Q: An arginine sits on a loop beside a helical patch of the target, an ASCH domain protein from Jannaschia. A nanobody binder faces that site.

Target sequence: MTSLQEIVDANPEAETFRFGDDAARCDAILALVRSGRKTATCEAARHYGPRGDAWPEVGRRDVALDWDGTPALMVETVAVETRRWSEMDEAFVAAQGEFRDLAHWQKVYRPYFAATGGWSDDMKIMCETFRMVEDYAGKAP

Starting nanobody: EVQLVESGGGLVQAGGSLRLSCVASGIDSISDVMAWYRQPPGNERDWVATIVDDYTYYADSVKGRFTVSRDNAKNTLYLQMNSLEPEDTATYYCWDFDENIWGQGTLVTVSS

Backbone model:
């Protein structure tokens, strides 16, 4: 069982994060990553910058935690791009692994963006592709 | 309205087996991602098993004894529980990823 301290010592620039907004969602999204279904994520571009989160950088490795804070996965950023809402497509949505199709993605994300800073069809979205490089819980398929 | 209904719980002797079912209604098919959780008396809800398409994942405490499976034609998720132990006593809950909903639970009591 690899501790968080061992991981941080070996990867001093890694940040920790959790998928989802509760324990069940977190568990399920980790399973989606482990199965190979999920290799992408996105967020409104306005959340990044000098007063926000750092823009994702290709090659950076970060630690996904279980909901209780135990290390679950190490992921590495493979690609980063900006798309407008109107440019989102089925291929990227499929890589996110959480949605049946583009229409489902739009149904989830439009209210989310509206509630967290505003929605428009030309809004910019950070689109990140990543890969799992370590499974600390030994649960990979 | 989408609903999940668990069944198959009951009283069973240690070493015995039970098969739990979770039937979904109000949707064409269950999510590709489904899970079982359990809540022992007086404790927090604990993860038991997750199924993602054909992949299955288990908590260490149940690995080798429990099997999660599904029948998409019946919109049903199953949990086969073998070699039951008193520590398996709990209310078992089904969870659907797409709908983010829980069933009402089915009680399993394992006597020594």
């Amino acid at each position: 069982m690899t501790s968080l301290q061992e991981i941080v010592d070996a990867n001093p620039e890694a940040e920790t994060f959790r998928f989802g907004d509760d324990a069940a969602r977190c568990d399920a999204i980790l399973a989606l990553v482990r199965s190979g279904r999920k290799t992408a994520t996105c967020e409104a571009a306005r959340h990044y910058g000098p007063r926000g989160d750092a823009w994702p950088e290709v090659g950076r490795r970060d630690v996904a935690l279980d909901w209780d804070g135990t290390p679950a996965l190490m992921v590495e950023t493979v690609a980063v791009e900006t798309r407008r809402w109107s440019e989102m497509d089925e291929a990227f949505v499929a890589a996110q692994g959480e949605f049946r199709d583009l229409a489902h993605w739009q149904k989830v994300y439009r209210p989310y963006f509206a509630a967290t800073g505003g929605w428009s069809d030309d809004m910019k979205i950070m689109c990140e592709t990543f890969r799992m490089v370590e499974d600390y819980a030994g649960k990979a398929p | 309205e989408v609903q999940l209904v668990e069944s198959g719980g009951g009283l069973v002797q240690a070493g015995g087996s039970l098969r739990l079912s979770c039937v979904a209604s109000g949707i064409d098919s269950i999510s590709d991602v489904m899970a079982w959780y359990r809540q022992p008396p007086g404790n927090e809800r604990d993860w038991v098993a997750t199924i993602v398409d054909d992949y299955t994942y288990y908590a260490d405490s149940v690995k080798g004894r429990f099997t999660v499976s599904r029948d998409n034609a019946k919109n049903t998720l199953y949990l086969q529980m073998n070699s039951l132990e008193p520590e398996d006593t709990a209310t078992y809950y089904c969870w659907d990823f797409d709908e983010n909903i829980w069933g009402q639970g089915t009680l399993v009591t394992v006597s020594s």

How certain is what follows?

A: All structures and changes in binding are computed, not measured. Numbering is sequential along each chain, without an antibody scheme. Each design edits the best so far, called the template.

Q: The first design makes V33F, D53Y and N100Y. Binder V33 packs on target L32, D53 salt-bridges target R37, and N100 grazes target D22 and R25. Is predicted binding better, or not?

A: Not. It's far worse, with no reliable pose. Added bulk or the lost charge pair could be responsible, but the edits can't be separated.

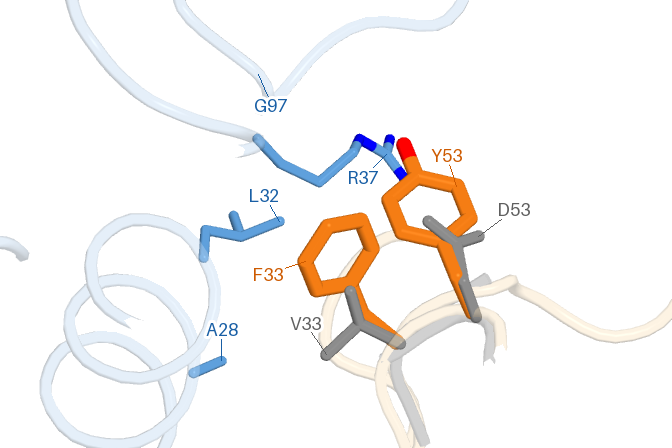
V33F and D53Y overlaid on the earlier pose, with old side chains gray, new ones orange, and target residues including L32 and R37 blue. These views use one predicted model apiece and draw its polar contacts as dashes; the discussion ignores those that don't recur across predictions.

Q: Binder F97 lies against target R25, A28, I29, L32 and E98, and its backbone hydrogen-bonds to R25. Tell me what F97L does to predicted affinity.

A: Lowers it sharply, leaving the pose uncertain. Leucine probably can't fill the ring's space in this arrangement.

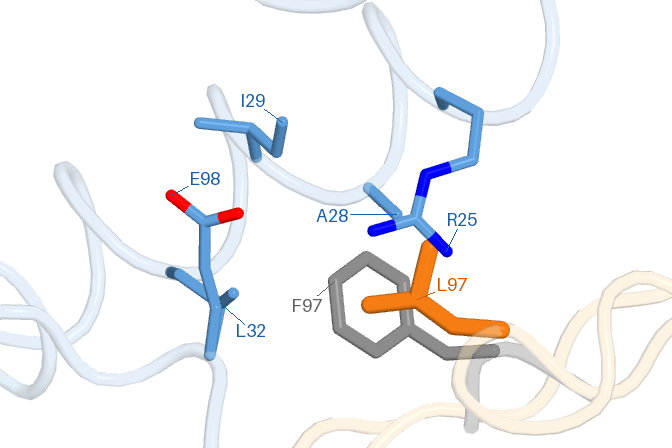
F97L overlaid on the earlier pose near target R25, A28 and L32.

Q: Now F97L comes with Y57S and D98F. Binder Y57 touches target A31, R34, S35, K139 and P141, while D98 salt-bridges target R100. Would this variant bind less well than the template?

A: No, it is predicted to bind far better, and becomes the template. The pose shifts. Binder S57 has no steady contact and L97 rests on target A28, but F98 packs against target E98, F99, R100 and H104, with a backbone hydrogen bond to H104. Binder S29 gains hydrogen bonds to target R100. The ring may anchor this pose, though three edits share the result.

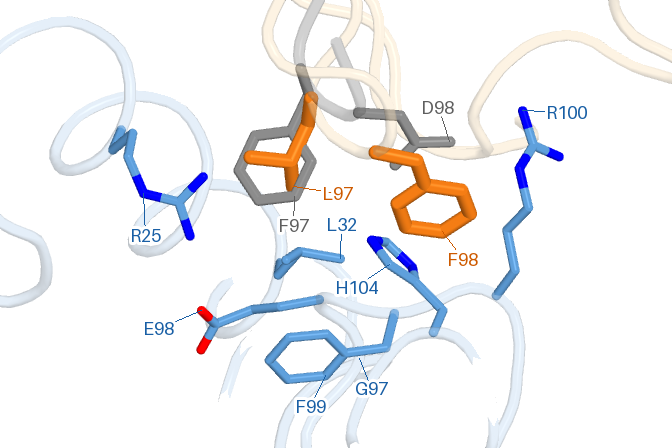
F97L and D98F near target L32, E98, F99, R100 and H104.

Q: Binder I27 only brushes target R100. Would I27D likely compromise the binder's hold?

A: Yes, the predicted hold weakens. D27 finds no steady partner, and binder S29 loses its bonds to target R100. Isoleucine may help shape CDR1, the first binding loop.

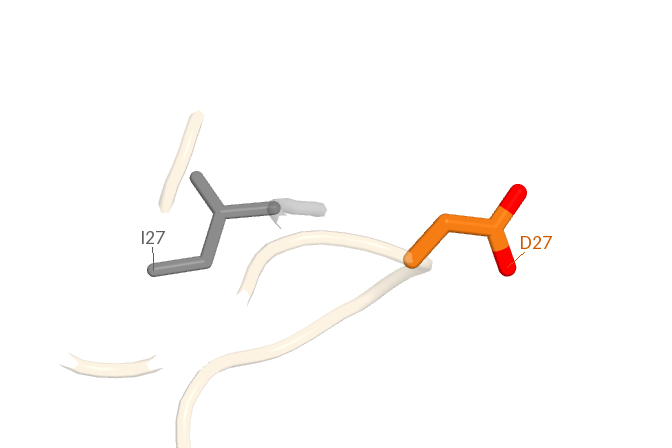
I27D in the new pose, with no target residue near enough to draw.

Q: F98D returns aspartate in place of the binder's ring on the target's E98 to H104 stretch. Is this variant worse at binding than the template?

A: Yes, far worse in the prediction. D98 salt-bridges target R100 but leaves target E98 and F99, and binder S29 loses its bonds. Broad packing seems worth more here than a charge pair.

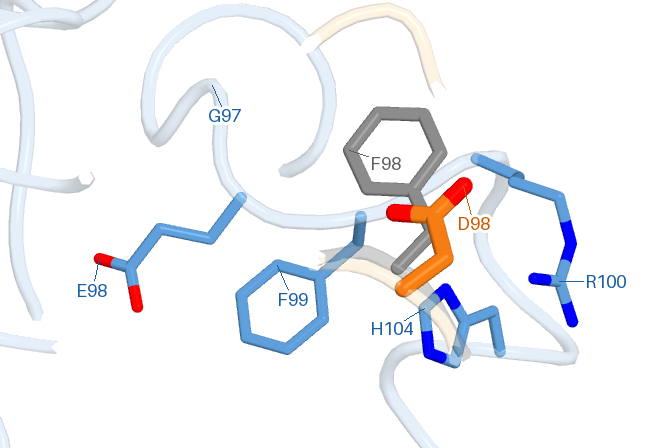
F98D beside target E98, F99, R100 and H104.

Q: Binder T50 makes only glancing contact with target A31. Is predicted binding better after T50S?

A: It's much worse. S50 has no stable contact, binder Y55 leaves target A31, and binder S29 loses its backbone bond. Threonine's methyl may brace its neighbours, but the contacts hardly explain so large a drop.

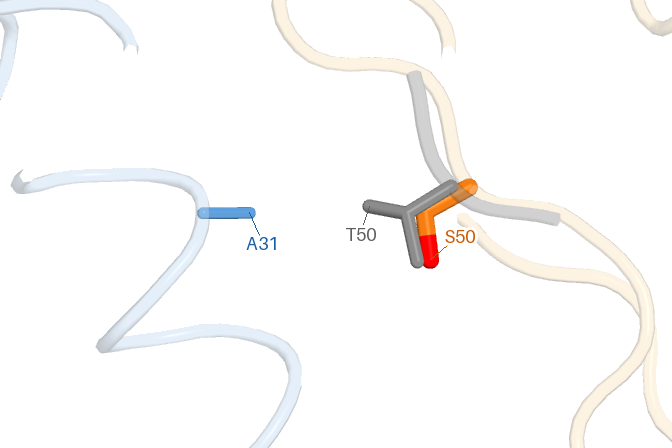
T50S near target A31.

Q: Next come Y55N, L97F and F98D. Binder Y55 covers target A31, R34 and S35, L97 touches target A28, and F98 lies on the R100 stretch. Tell me what they do to modelled affinity.

A: They lower it greatly. Binder F97 regains its broad packing, but N55 touches only target S35, and D98 keeps just a salt bridge to target R100. F98D alone is costly, so the other edits are hard to judge.

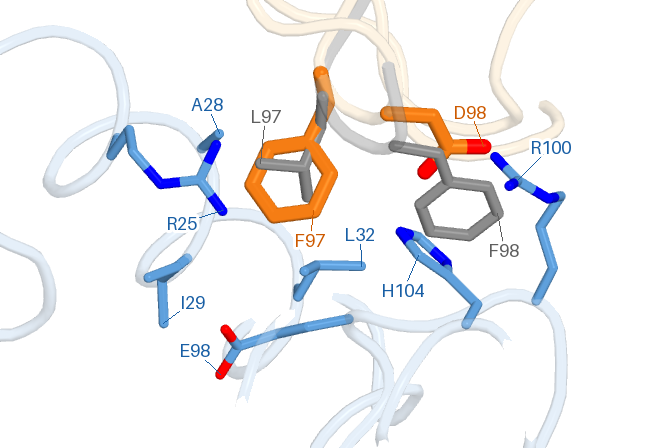
L97F and F98D near target R25, L32, R100 and H104.

Q: Binder V52 packs on target A31 and S35, alongside binder Y55. Would a variant with V52N and Y55W bind less well than the template?

A: Yes, far less well by prediction, with no dependable pose. Asparagine may be too polar for this helix face, or tryptophan too large.

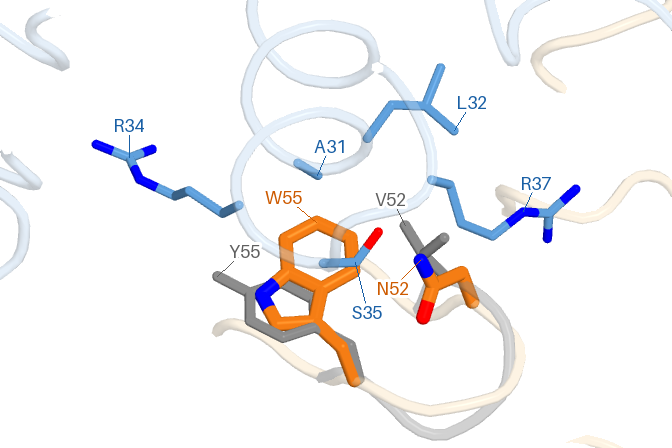
V52N and Y55W overlaid on the earlier pose near target A31, R34 and S35.

Q: F98L swaps the binder's ring on the R100 stretch for a branched hydrophobe. Would that likely compromise the hold?

A: Yes, the computed hold loosens. L98 reaches only target E98, and binder S29 lets go of target R100, despite some new contacts elsewhere. Hydrophobicity alone seems insufficient without a flat ring's reach.

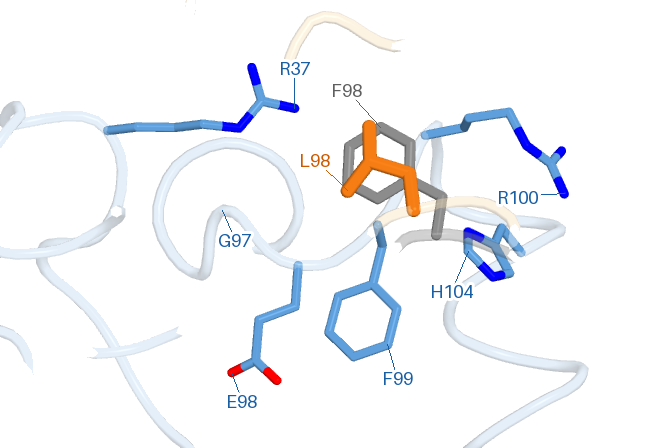
F98L beside target E98, F99, R100 and H104.

Q: Take V33L, D53E and F98K. Binder V33 touches target A28 and L32, D53 pairs with target R37, and F98 covers the R100 stretch. Is this variant worse than the template?

A: Yes, predicted binding is far worse, and the pose is unresolved. Lysine near target R100 may be repelled, though no edit is isolated.

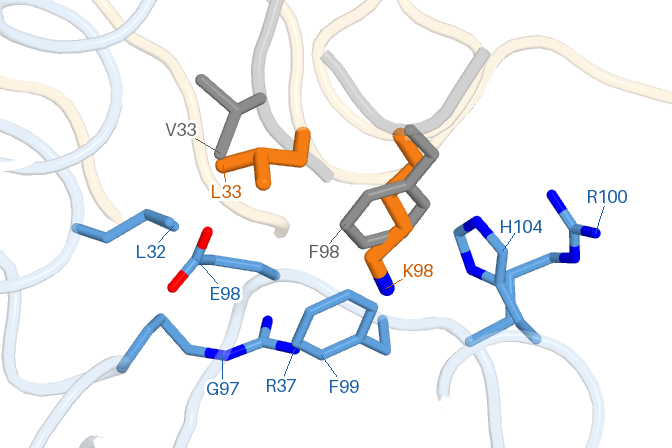
V33L and F98K near target L32, R37 and R100.

Q: Is predicted binding better after L97I and F98S, which replace the binder's contacts with target A28 and the R100 stretch?

A: No, far worse, without a trustworthy pose. Serine is probably too small to stand in for the ring, and isoleucine's share is unknown.

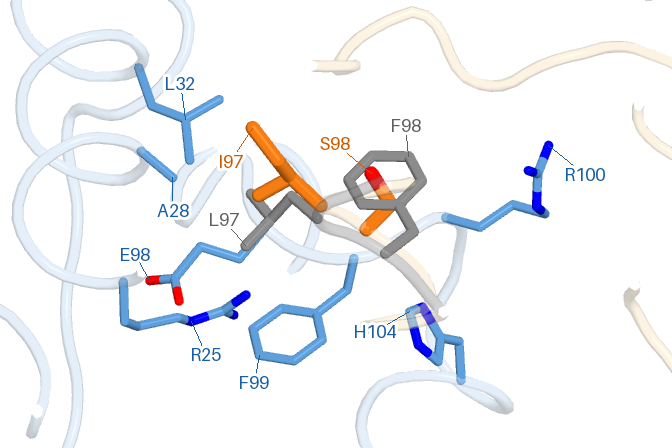
L97I and F98S near target A28, F99 and R100.

Q: Binder S29 hydrogen-bonds to target R100, with L97 and F98 placed as before. Tell me what S29F, L97V and F98K do to expected affinity.

A: They cut it steeply. Binder V97 still touches target A28 and K98 lies along target E98, F99 and R100, but F29 has no lasting contact. Binder D32 switches from target R37 to R100, and binder Y37 loses its bond to target D27. The polar network appears disrupted.

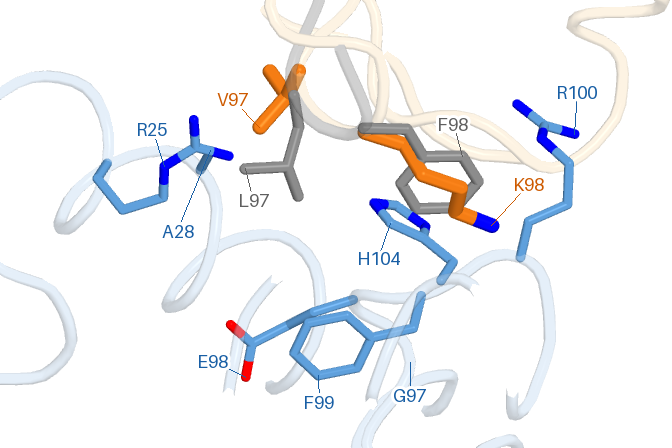
L97V and F98K near target A28, E98, F99 and R100.

Q: F98Y adds a hydroxyl to the binder's ring on the R100 stretch. Would it bind less well than the template?

A: No, it is predicted to bind better, and is carried forward. Y98 packs on the same target residues, though without the backbone bond to H104. The hydroxyl may suit these polar surroundings, but the contacts don't explain the gain.

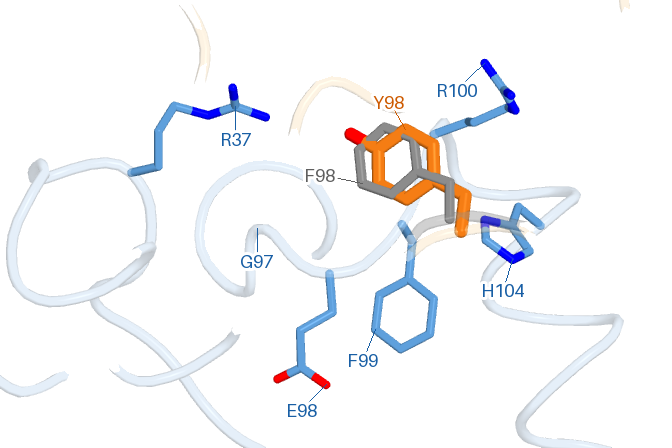
F98Y beside target E98, F99, R100 and H104.

Q: Binder V33 sits on target A28 and L32, and binder N100 skims target R25. Would V33L with N100S likely compromise the hold?

A: Unlikely; the predicted hold tightens, so both join the template. Binder L33 keeps valine's partners and S100 hydrogen-bonds to target R25. Binder L97 moves from target A28 to L32 and bonds to R25 through its backbone, while Y98's backbone bonds to target H104. Fuller packing or the new serine bond could each contribute.

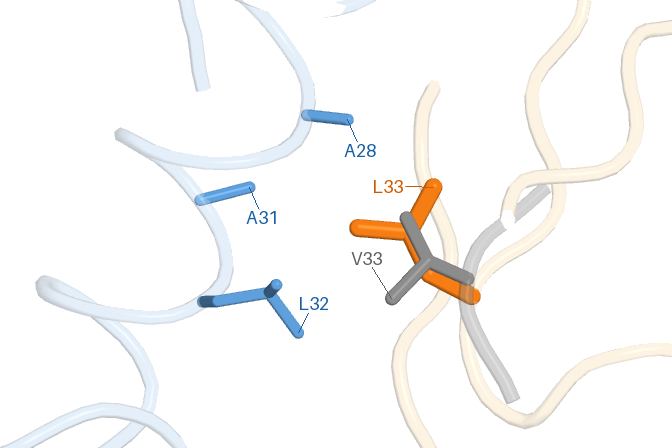
V33L against target A28, A31 and L32.

Q: Binder I30 scarcely meets target R100, while Y98 covers that stretch. Is the variant with I30A and Y98D worse than the template?

A: Yes, it is predicted to be worse. Binder A30 stays marginal, and D98 salt-bridges target R100 but gives up target E98 and F99. Losing the ring is the likely cause, as with F98D.

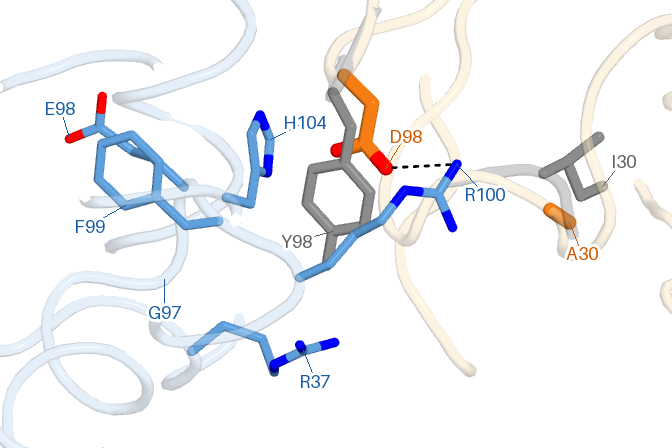
I30A and Y98D near target E98, F99, R100 and H104.

Q: Binder L33 packs on target A28 and L32. Is predicted binding better after L33M, or not?

A: Not. It's far worse. M33 keeps only target L32, and binder S29 loses its bonds to target R100. A branched side chain may seat CDR1 better than flexible methionine.

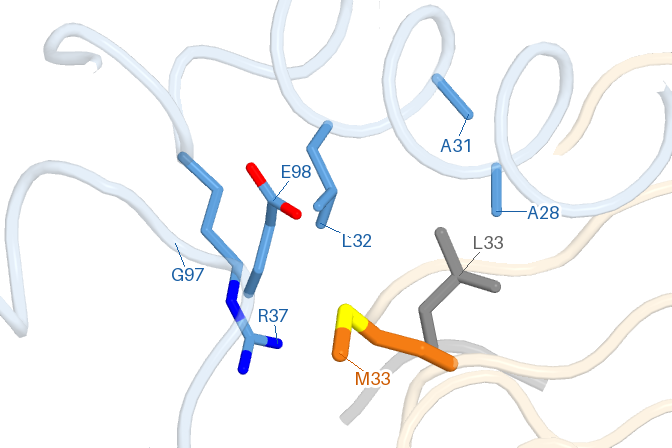
L33M near target A28, A31 and L32.

Q: Which design is best overall?

A: The one with V33L, Y57S, F97L, D98Y and N100S. It has a confidently modelled interface and is predicted to bind far better than the start.

Final nanobody: EVQLVESGGGLVQAGGSLRLSCVASGIDSISDLMAWYRQPPGNERDWVATIVDDYTSYADSVKGRFTVSRDNAKNTLYLQMNSLEPEDTATYYCWDLYESIWGQGTLVTVSS

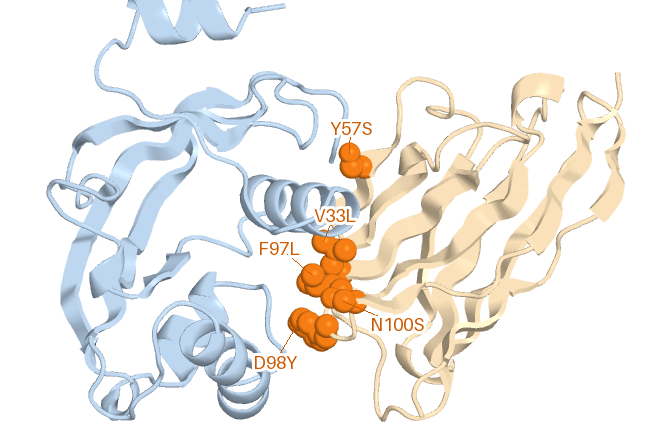
The final complex, with the target pale blue, the binder pale orange and changed side chains as orange spheres.

Q: What does this target want from a binder?

A: The predictions favor an aromatic ring at binder position 98, preferably tyrosine, against target E98, F99, R100 and H104. They favor branched hydrophobes at binder 33 and 97 on target L32, although L97 helps only as part of a combined edit.

The favored design also places binder S29 and E99 at target R100, binder D32 and D53 at target R37, and binder S100 at target R25. Binder Y37, V52, Y55, W95 and W102 cover the helical face. Several of these are never tested alone.

The predictions argue against charged, small or aliphatic residues at binder 98, methionine at 33, and treating lightly touching positions such as binder I27 and T50 as free to change.